A glutamate sits on a helix of the DUF3263 domain-containing protein from Microbacterium, near hydrophobic side chains and a short loop. An antibody Fv is modelled against this site. Every structure and binding outcome here is computed, not measured.

Target: MPAPTVQQLLDFEAAHADGLGDIEGEIRRMLGIPPARYFQLLMRAAATMEGQAHDAITAHRILRQIATSRATAAPSPGRAGPRGARS

Starting Fv: VH: QVQLVQSGGEVKKPGASVKVSCKASGYNEIHLVISWVRQAPGQGLEWMGWIRLGDGETKYAQKVQGRVSMTIDTHTSTANMELRSLRSDDTAVYYCAKSWQSLAATRPPGPLDVWGQGTTVTVSS VL: DVVMTQSPLSLPVTLGQPASISCRSSQSLVNSKGNNVLSWFQQRPGQSPRRLIYKASHRYSGVPDRFSGSGSGTDFTLKISRVEAEDVGVYYCMQPLQEPLTFGGGTKVEIK

Co-folded model of the target and the binder:
Amino acid sequence: MPAPTVQQLLDFEAAHADGLGDIEGEIRRMLGIPPARYFQLLMRAAATMEGQAHDAITAHRILRQIATSRATAAPSPGRAGPRGARS
Amino acid sequence: QVQLVQSGGEVKKPGASVKVSCKASGYNEIHLVISWVRQAPGQGLEWMGWIRLGDGETKYAQKVQGRVSMTIDTHTSTANMELRSLRSDDTAVYYCAKSWQSLAATRPPGPLDVWGQGTTVTVSS
Amino acid sequence: DVVMTQSPLSLPVTLGQPASISCRSSQSLVNSKGNNVLSWFQQRPGQSPRRLIYKASHRYSGVPDRFSGSGSGTDFTLKISRVEAEDVGVYYCMQPLQEPLTFGGGTKVEIK
């Protein structure tokens, strides 16, 4: 099975926004890849000009979420509440 | 494919704290949301809150707000739930359960697809 | 909060006979895409809950086809066409549409 395209990855992410059903099973069946590989490919797809031209909203949400995750320090005990910005 | 393995049961005195862990075996994925659900003896299921693995965002049920903390250790793919100021009515089996959440989503996590084996917490005076 | 009400609380059934479990929500469970966001779980004695149904009527992989879900809006039903001994346990409906996530009180299915 050929690797998923940038468009297929972004379209899959957008189409499953409600998170209903067996999404990891759908990734394997529809995209032919393991869910862990899906995440790696999705990050790359969101960063490309092709991906952003295809679906800027989804791509930018992914990029913002990844940037927030990388900026987060190691979890502190008792930490809660909304996602915070970190320097 | 994702399996959730919880820490062992605990016996606590009122006023103490308990920390229950939930390891998501497989891999660390930004789409994972871990909910905590408890079940008192002979009773139904009560949602306590969730934590999103990707950014650590949390939401707590009002009944436990102020007494609960949910955290994630990304190196070990382990979610932790700490419940403080324990009372006898906190005696329950505590479950973790996972959902998948799209990075494009702005809504609560989806269905609880996979459940841990449960952790019995007994609070006795 | 969305209140989930199940009936009956206890459902004794003869092996091989059908079982029907009702779940009613205090608010519509239809999301913006028109899906009925209602899940069903089975909890066998001494076990953790296990997924059965999502979106009111869709079976998860590995769930026997004797289980079926139906309903819309606020009124939902789980049916077991022919009860088997392994179906003994407590069944819960749950709505993941809005926080807090809320469960029905459960329906205990047992063989009489």

Binder residues are marked HC (heavy chain) or LC (light chain) and numbered sequentially along each chain; unmarked residues belong to the target. Each variant is made from the template, the best design so far, and compared with it.

How should LC Y60D rank against the template in binding the target?

Prediction: About level. The CDR-L2 tyrosine only grazes G21, and aspartate finds no lasting partner, so there is probably little to lose. The template stays.

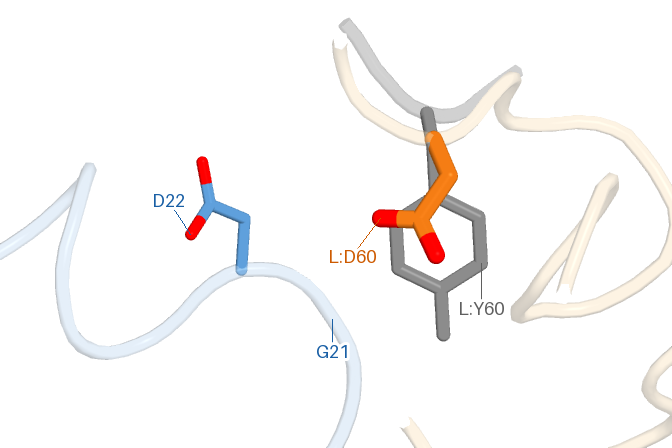
LC Y60D near G21 and D22, with the old side chain gray, the new one orange and target residues blue. Throughout, dashed lines are the polar contacts of just the one model drawn; the discussion ignores those that don't recur across predictions.

Do HC I30S and HC S102E together damage binding?

Prediction: They do; binding suffers. In the template, HC I30 of CDR-H1 rests against F39 and Q65, while HC S102 of CDR-H3 hydrogen-bonds to E13 and touches A17. The variant has no reliable pose, so its contacts are unknown. Lost hydrophobic bulk or a negative charge beside E13 could be responsible. The pair is dropped.

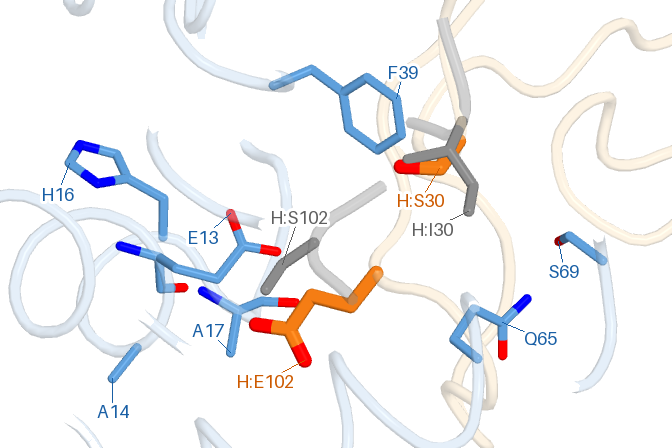
HC I30S and HC S102E overlaid on the earlier pose, near E13, A17, F39 and Q65.

Is it true that HC E29R with HC L103Y would leave binding unaffected?

Prediction: Yes, essentially. In CDR-H1, arginine hydrogen-bonds to S69, where glutamate had no steady partner. In CDR-H3, tyrosine keeps the leucine's backbone hydrogen bond to E13 and its packing on E13 and I62, and also reaches F39, L42 and Q65. Contacts with P35, A36 and H16 disappear elsewhere, perhaps offsetting these gains. Neither substitution is kept.

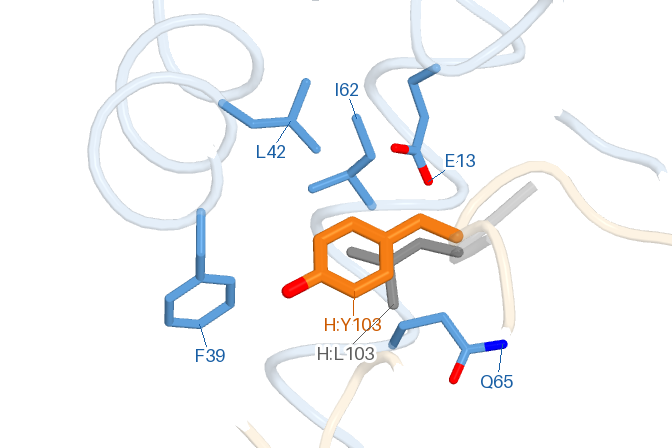
HC L103Y among E13, F39, L42, I62 and Q65.

Is complex formation favoured or disfavoured by HC S102T?

Prediction: Neither. Threonine gives up the serine's hydrogen bonds to E13, but packs against E13 and H16 and bonds to the H16 backbone. HC H31 also loses its bond to E13. A small hydroxyl side chain apparently has alternative partners here. Serine stays.

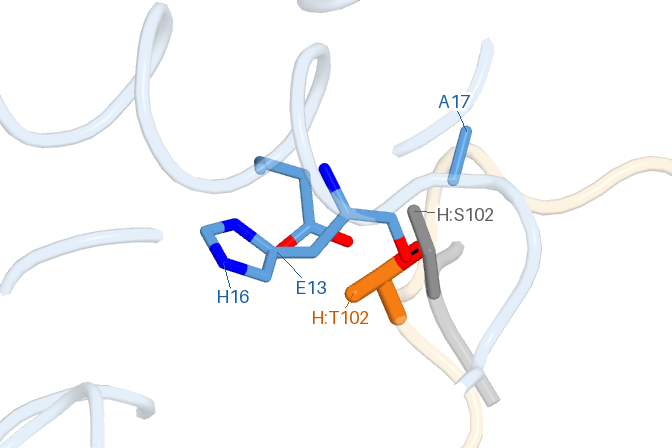
HC S102T beside E13, H16 and A17.

How would you characterise the impact of HC T58L on the bound state?

Prediction: It is essentially unaltered. This CDR-H2 threonine just brushes A80 near the target's C-terminus, and leucine makes no persistent contact. The position seems peripheral, and the template stands.

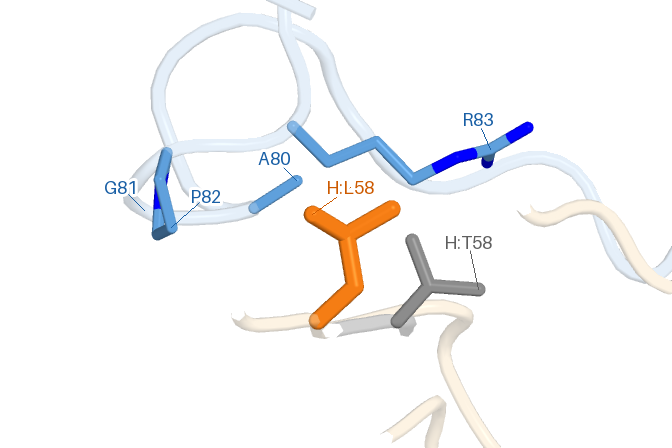
HC T58L with target residues A80 to R83.

Does HC Y27E disrupt association with the target?

Prediction: No, association is about the same. The CDR-H1 ring leaves P35 and A36, and the new carboxylate lies near the similarly charged E24. Both changes look unfavourable, so the contacts do not explain the tolerance. Tyrosine stays.

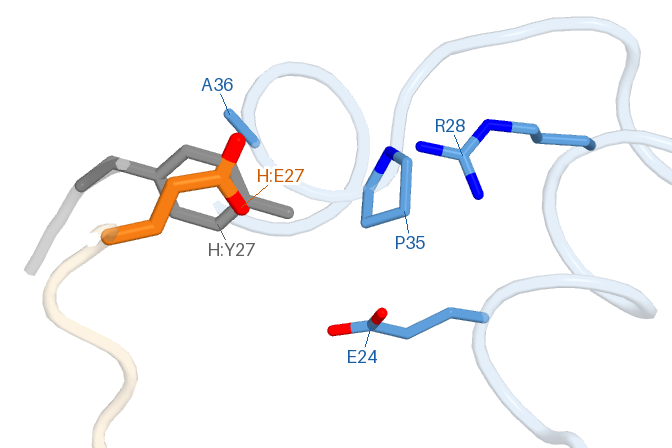
HC Y27E near E24, R28, P35 and A36.

Where should HC P111T rank against the template?

Prediction: Above it. Both proline and threonine lie against L20 in the target's loop, so the differences are elsewhere. HC P109 meets G19, LC R51 forms a salt bridge with D22, and HC N28 bonds to the P35 backbone, though HC Y27 leaves P35 and A36. Removing proline's ring may let CDR-H3 settle better against the loop. This variant becomes the template.

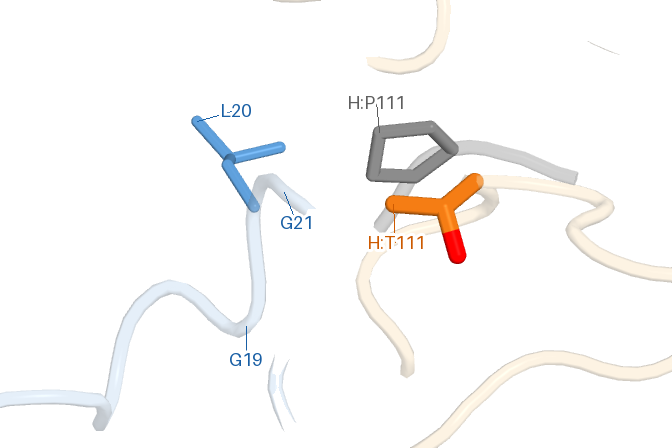
HC P111T beside G19, L20 and G21.

Would HC I30M with HC W100Q harm binding?

Prediction: Yes, binding weakens. Methionine lies against S69 instead of F39. In CDR-H3, tryptophan covers I23, E24 and I27, whereas glutamine reaches only I23. The pose shifts, and HC H31 loses its bond to E13. Poorer hydrophobic packing is a plausible cause, though neither substitution can be blamed alone. Both are discarded.

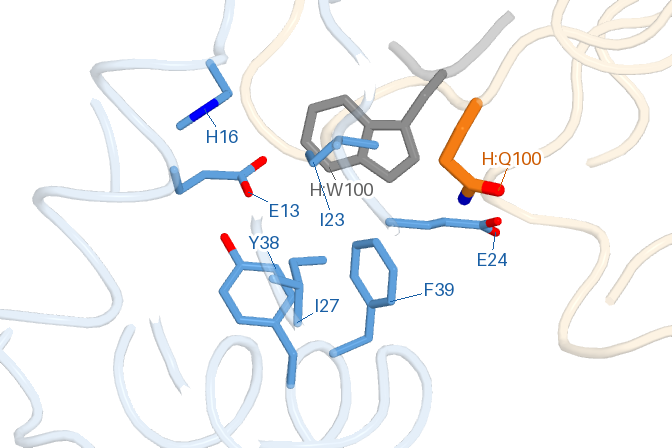
HC W100Q near I23, E24 and I27.

Is it true that binding would be indifferent to HC H31R?

Prediction: No, binding would drop. The CDR-H1 histidine hydrogen-bonds to E13 and nestles against Y38 and F39. Arginine could in principle pair with E13, yet it holds no stable contact, and the pose moves. A compact polar ring probably fits this spot better than a long charged chain. Histidine stays.

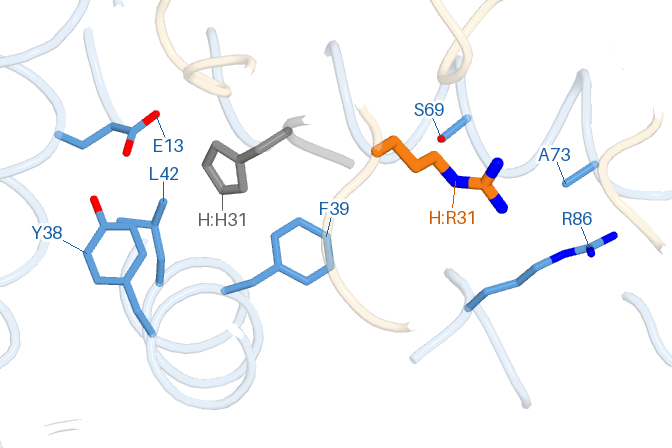
HC H31R with E13, Y38 and F39.

Is complex formation helped or hindered by HC N28F with HC E29T?

Prediction: Helped. The asparagine's bond to the P35 backbone and its packing on F39 vanish, and phenylalanine has no regular partner. Threonine, replacing an unengaged glutamate, takes over at F39. HC Y27 returns to P35, HC H31 packs against E13, and HC G54 bonds to S69 backbone to backbone. CDR-H1 may be better seated overall, but the credit belongs to the pair. Both enter the template.

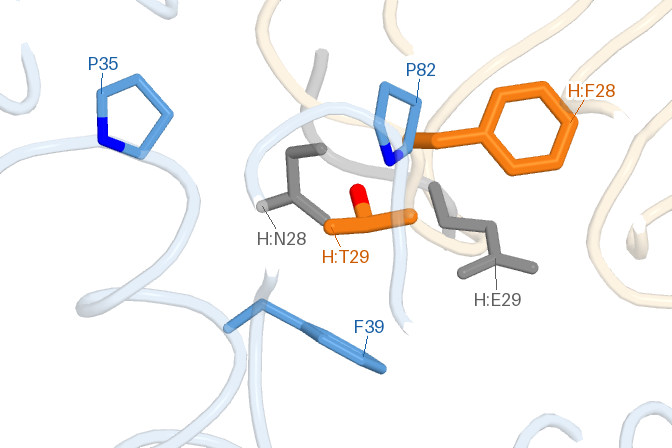
HC N28F and HC E29T with P35 and F39.

What does HC L103I do to the bound state?

Prediction: It destabilises it. Isoleucine retains the backbone bond to E13 and the packing on I62 and Q65, but no longer lies against E13. HC I30 also loses I66. Branching next to the backbone may fit poorly, as leucine and the earlier tyrosine both branch farther out. Leucine stays.

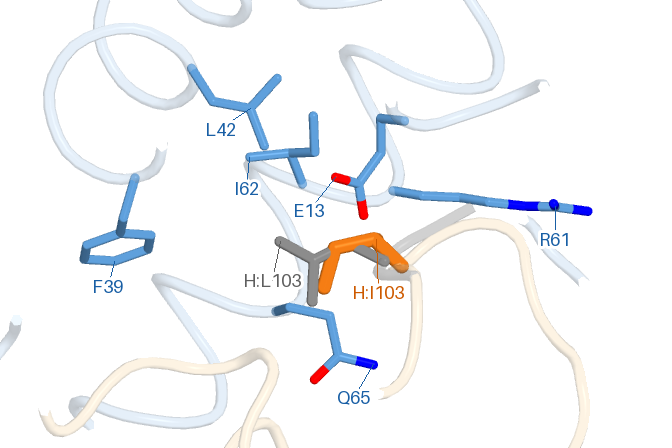
HC L103I among E13, I62 and Q65.

Does HC I30V interfere with association?

Prediction: Yes, association is weakened. Isoleucine now spans F39, Q65 and I66, while valine, a carbon shorter, touches only F39. HC H31 and HC L103 also stop packing against E13. Together with the serine and methionine variants, this suggests that both reach and shape matter here. Isoleucine stays.

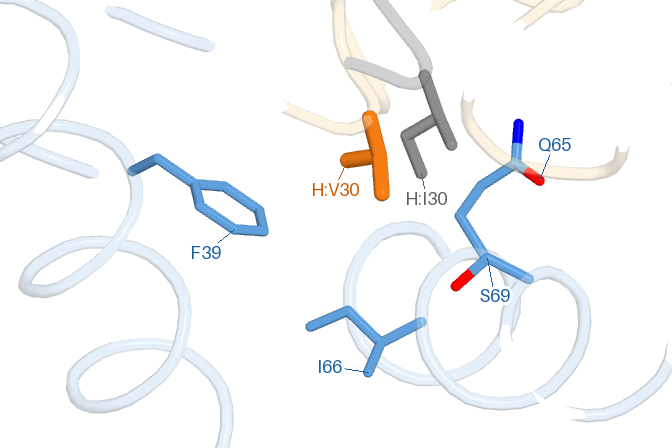
HC I30V near F39, Q65 and I66.

How should HC L103D rank against the template?

Prediction: Below it. Aspartate abandons the leucine's contacts with E13, I62 and Q65, instead bonding to the A17 backbone and lying against A17 and R61. The pose shifts, and HC I30 comes off F39 and Q65. A carboxylate is probably unwelcome between an acidic and a hydrophobic residue. The substitution is dropped.

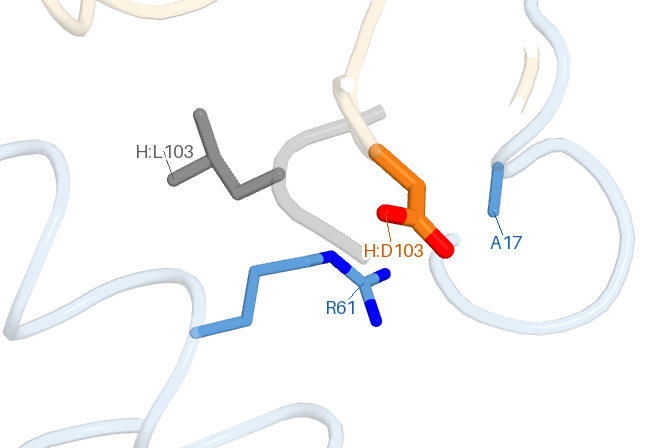
HC L103D near A17 and R61, with the earlier binder overlaid on the new pose.

Do HC W100S and HC S102N together impair binding?

Prediction: They do, severely. Tryptophan rests on I23 and E24, whereas serine only skims G19, G21 and I23. Asparagine still hydrogen-bonds to E13 and adds the H16 backbone and I23, but the binder repositions, pulling HC Y27 from E24 and HC I30 from F39. Losing the large ring is a plausible cause, although the two effects cannot be separated. Neither substitution is kept.

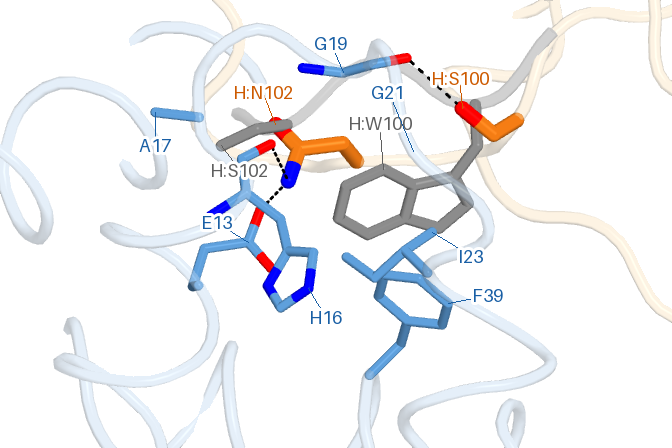
HC W100S and HC S102N near E13, H16, A17 and I23.

Is it true that HC A104V would leave binding unchanged?

Prediction: No, binding would rise greatly. The CDR-H3 alanine offers only a backbone hydrogen bond to R61. Valine trades this for packing against A17, T58 and R61, probably filling space between the helices that alanine leaves open. The gain comes despite lost contacts elsewhere, including HC A105 with A17. Valine is adopted.

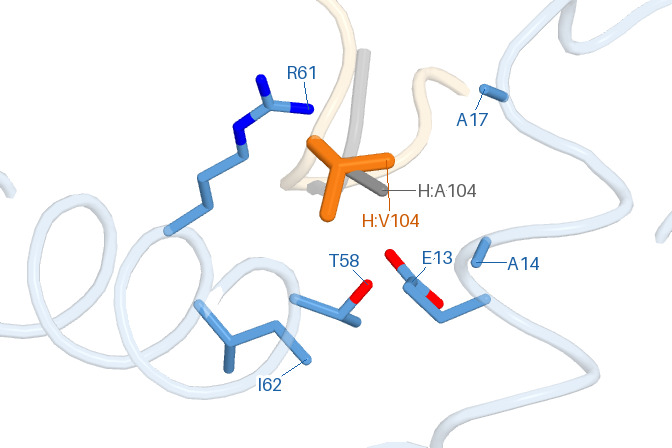
HC A104V among A17, T58 and R61.

This last template is the best design overall. It carries HC N28F, HC E29T, HC A104V and HC P111T, has a confidently modelled interface, and is predicted to bind far better than the start.

Final Fv: VH: QVQLVQSGGEVKKPGASVKVSCKASGYFTIHLVISWVRQAPGQGLEWMGWIRLGDGETKYAQKVQGRVSMTIDTHTSTANMELRSLRSDDTAVYYCAKSWQSLVATRPPGTLDVWGQGTTVTVSS VL: DVVMTQSPLSLPVTLGQPASISCRSSQSLVNSKGNNVLSWFQQRPGQSPRRLIYKASHRYSGVPDRFSGSGSGTDFTLKISRVEAEDVGVYYCMQPLQEPLTFGGGTKVEIK

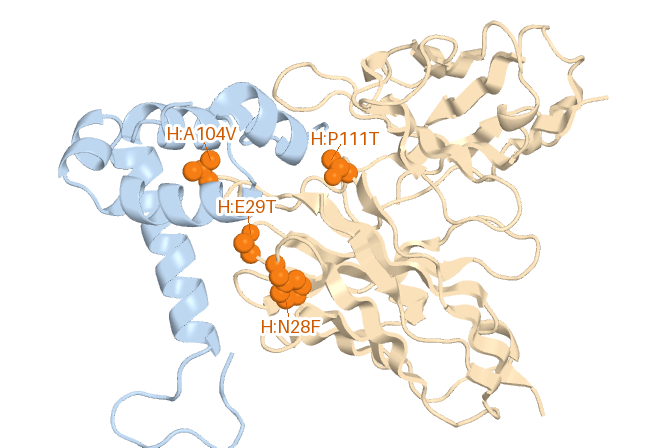
The final complex, with the target pale blue, the binder pale orange and the substituted side chains as orange spheres.

The predictions favour a binder that surrounds E13 with compact polar groups and packs closely against the neighbouring helices. That means histidine at HC 31 and a small hydroxyl side chain at HC 102. It also means isoleucine at HC 30 for F39 and I66, leucine or possibly tyrosine at HC 103 for E13, I62 and Q65, and valine at HC 104 for A17, T58 and R61. Tryptophan at HC 100 appears worth keeping over I23, though it is only ever replaced alongside another substitution.

Around this core, the models favour threonine at HC 111 against L20, and HC F28 paired with HC T29 beside F39. Salt bridges from HC K98 to E24 and from LC R51 to D22 complement the target's acidic residues, although neither is tested directly. HC 27, HC 58 and LC 60 tolerate the substitutions tried. The predictions argue against shortening HC 30, placing arginine at HC 31, or putting a negative charge or a beta branch at HC 103.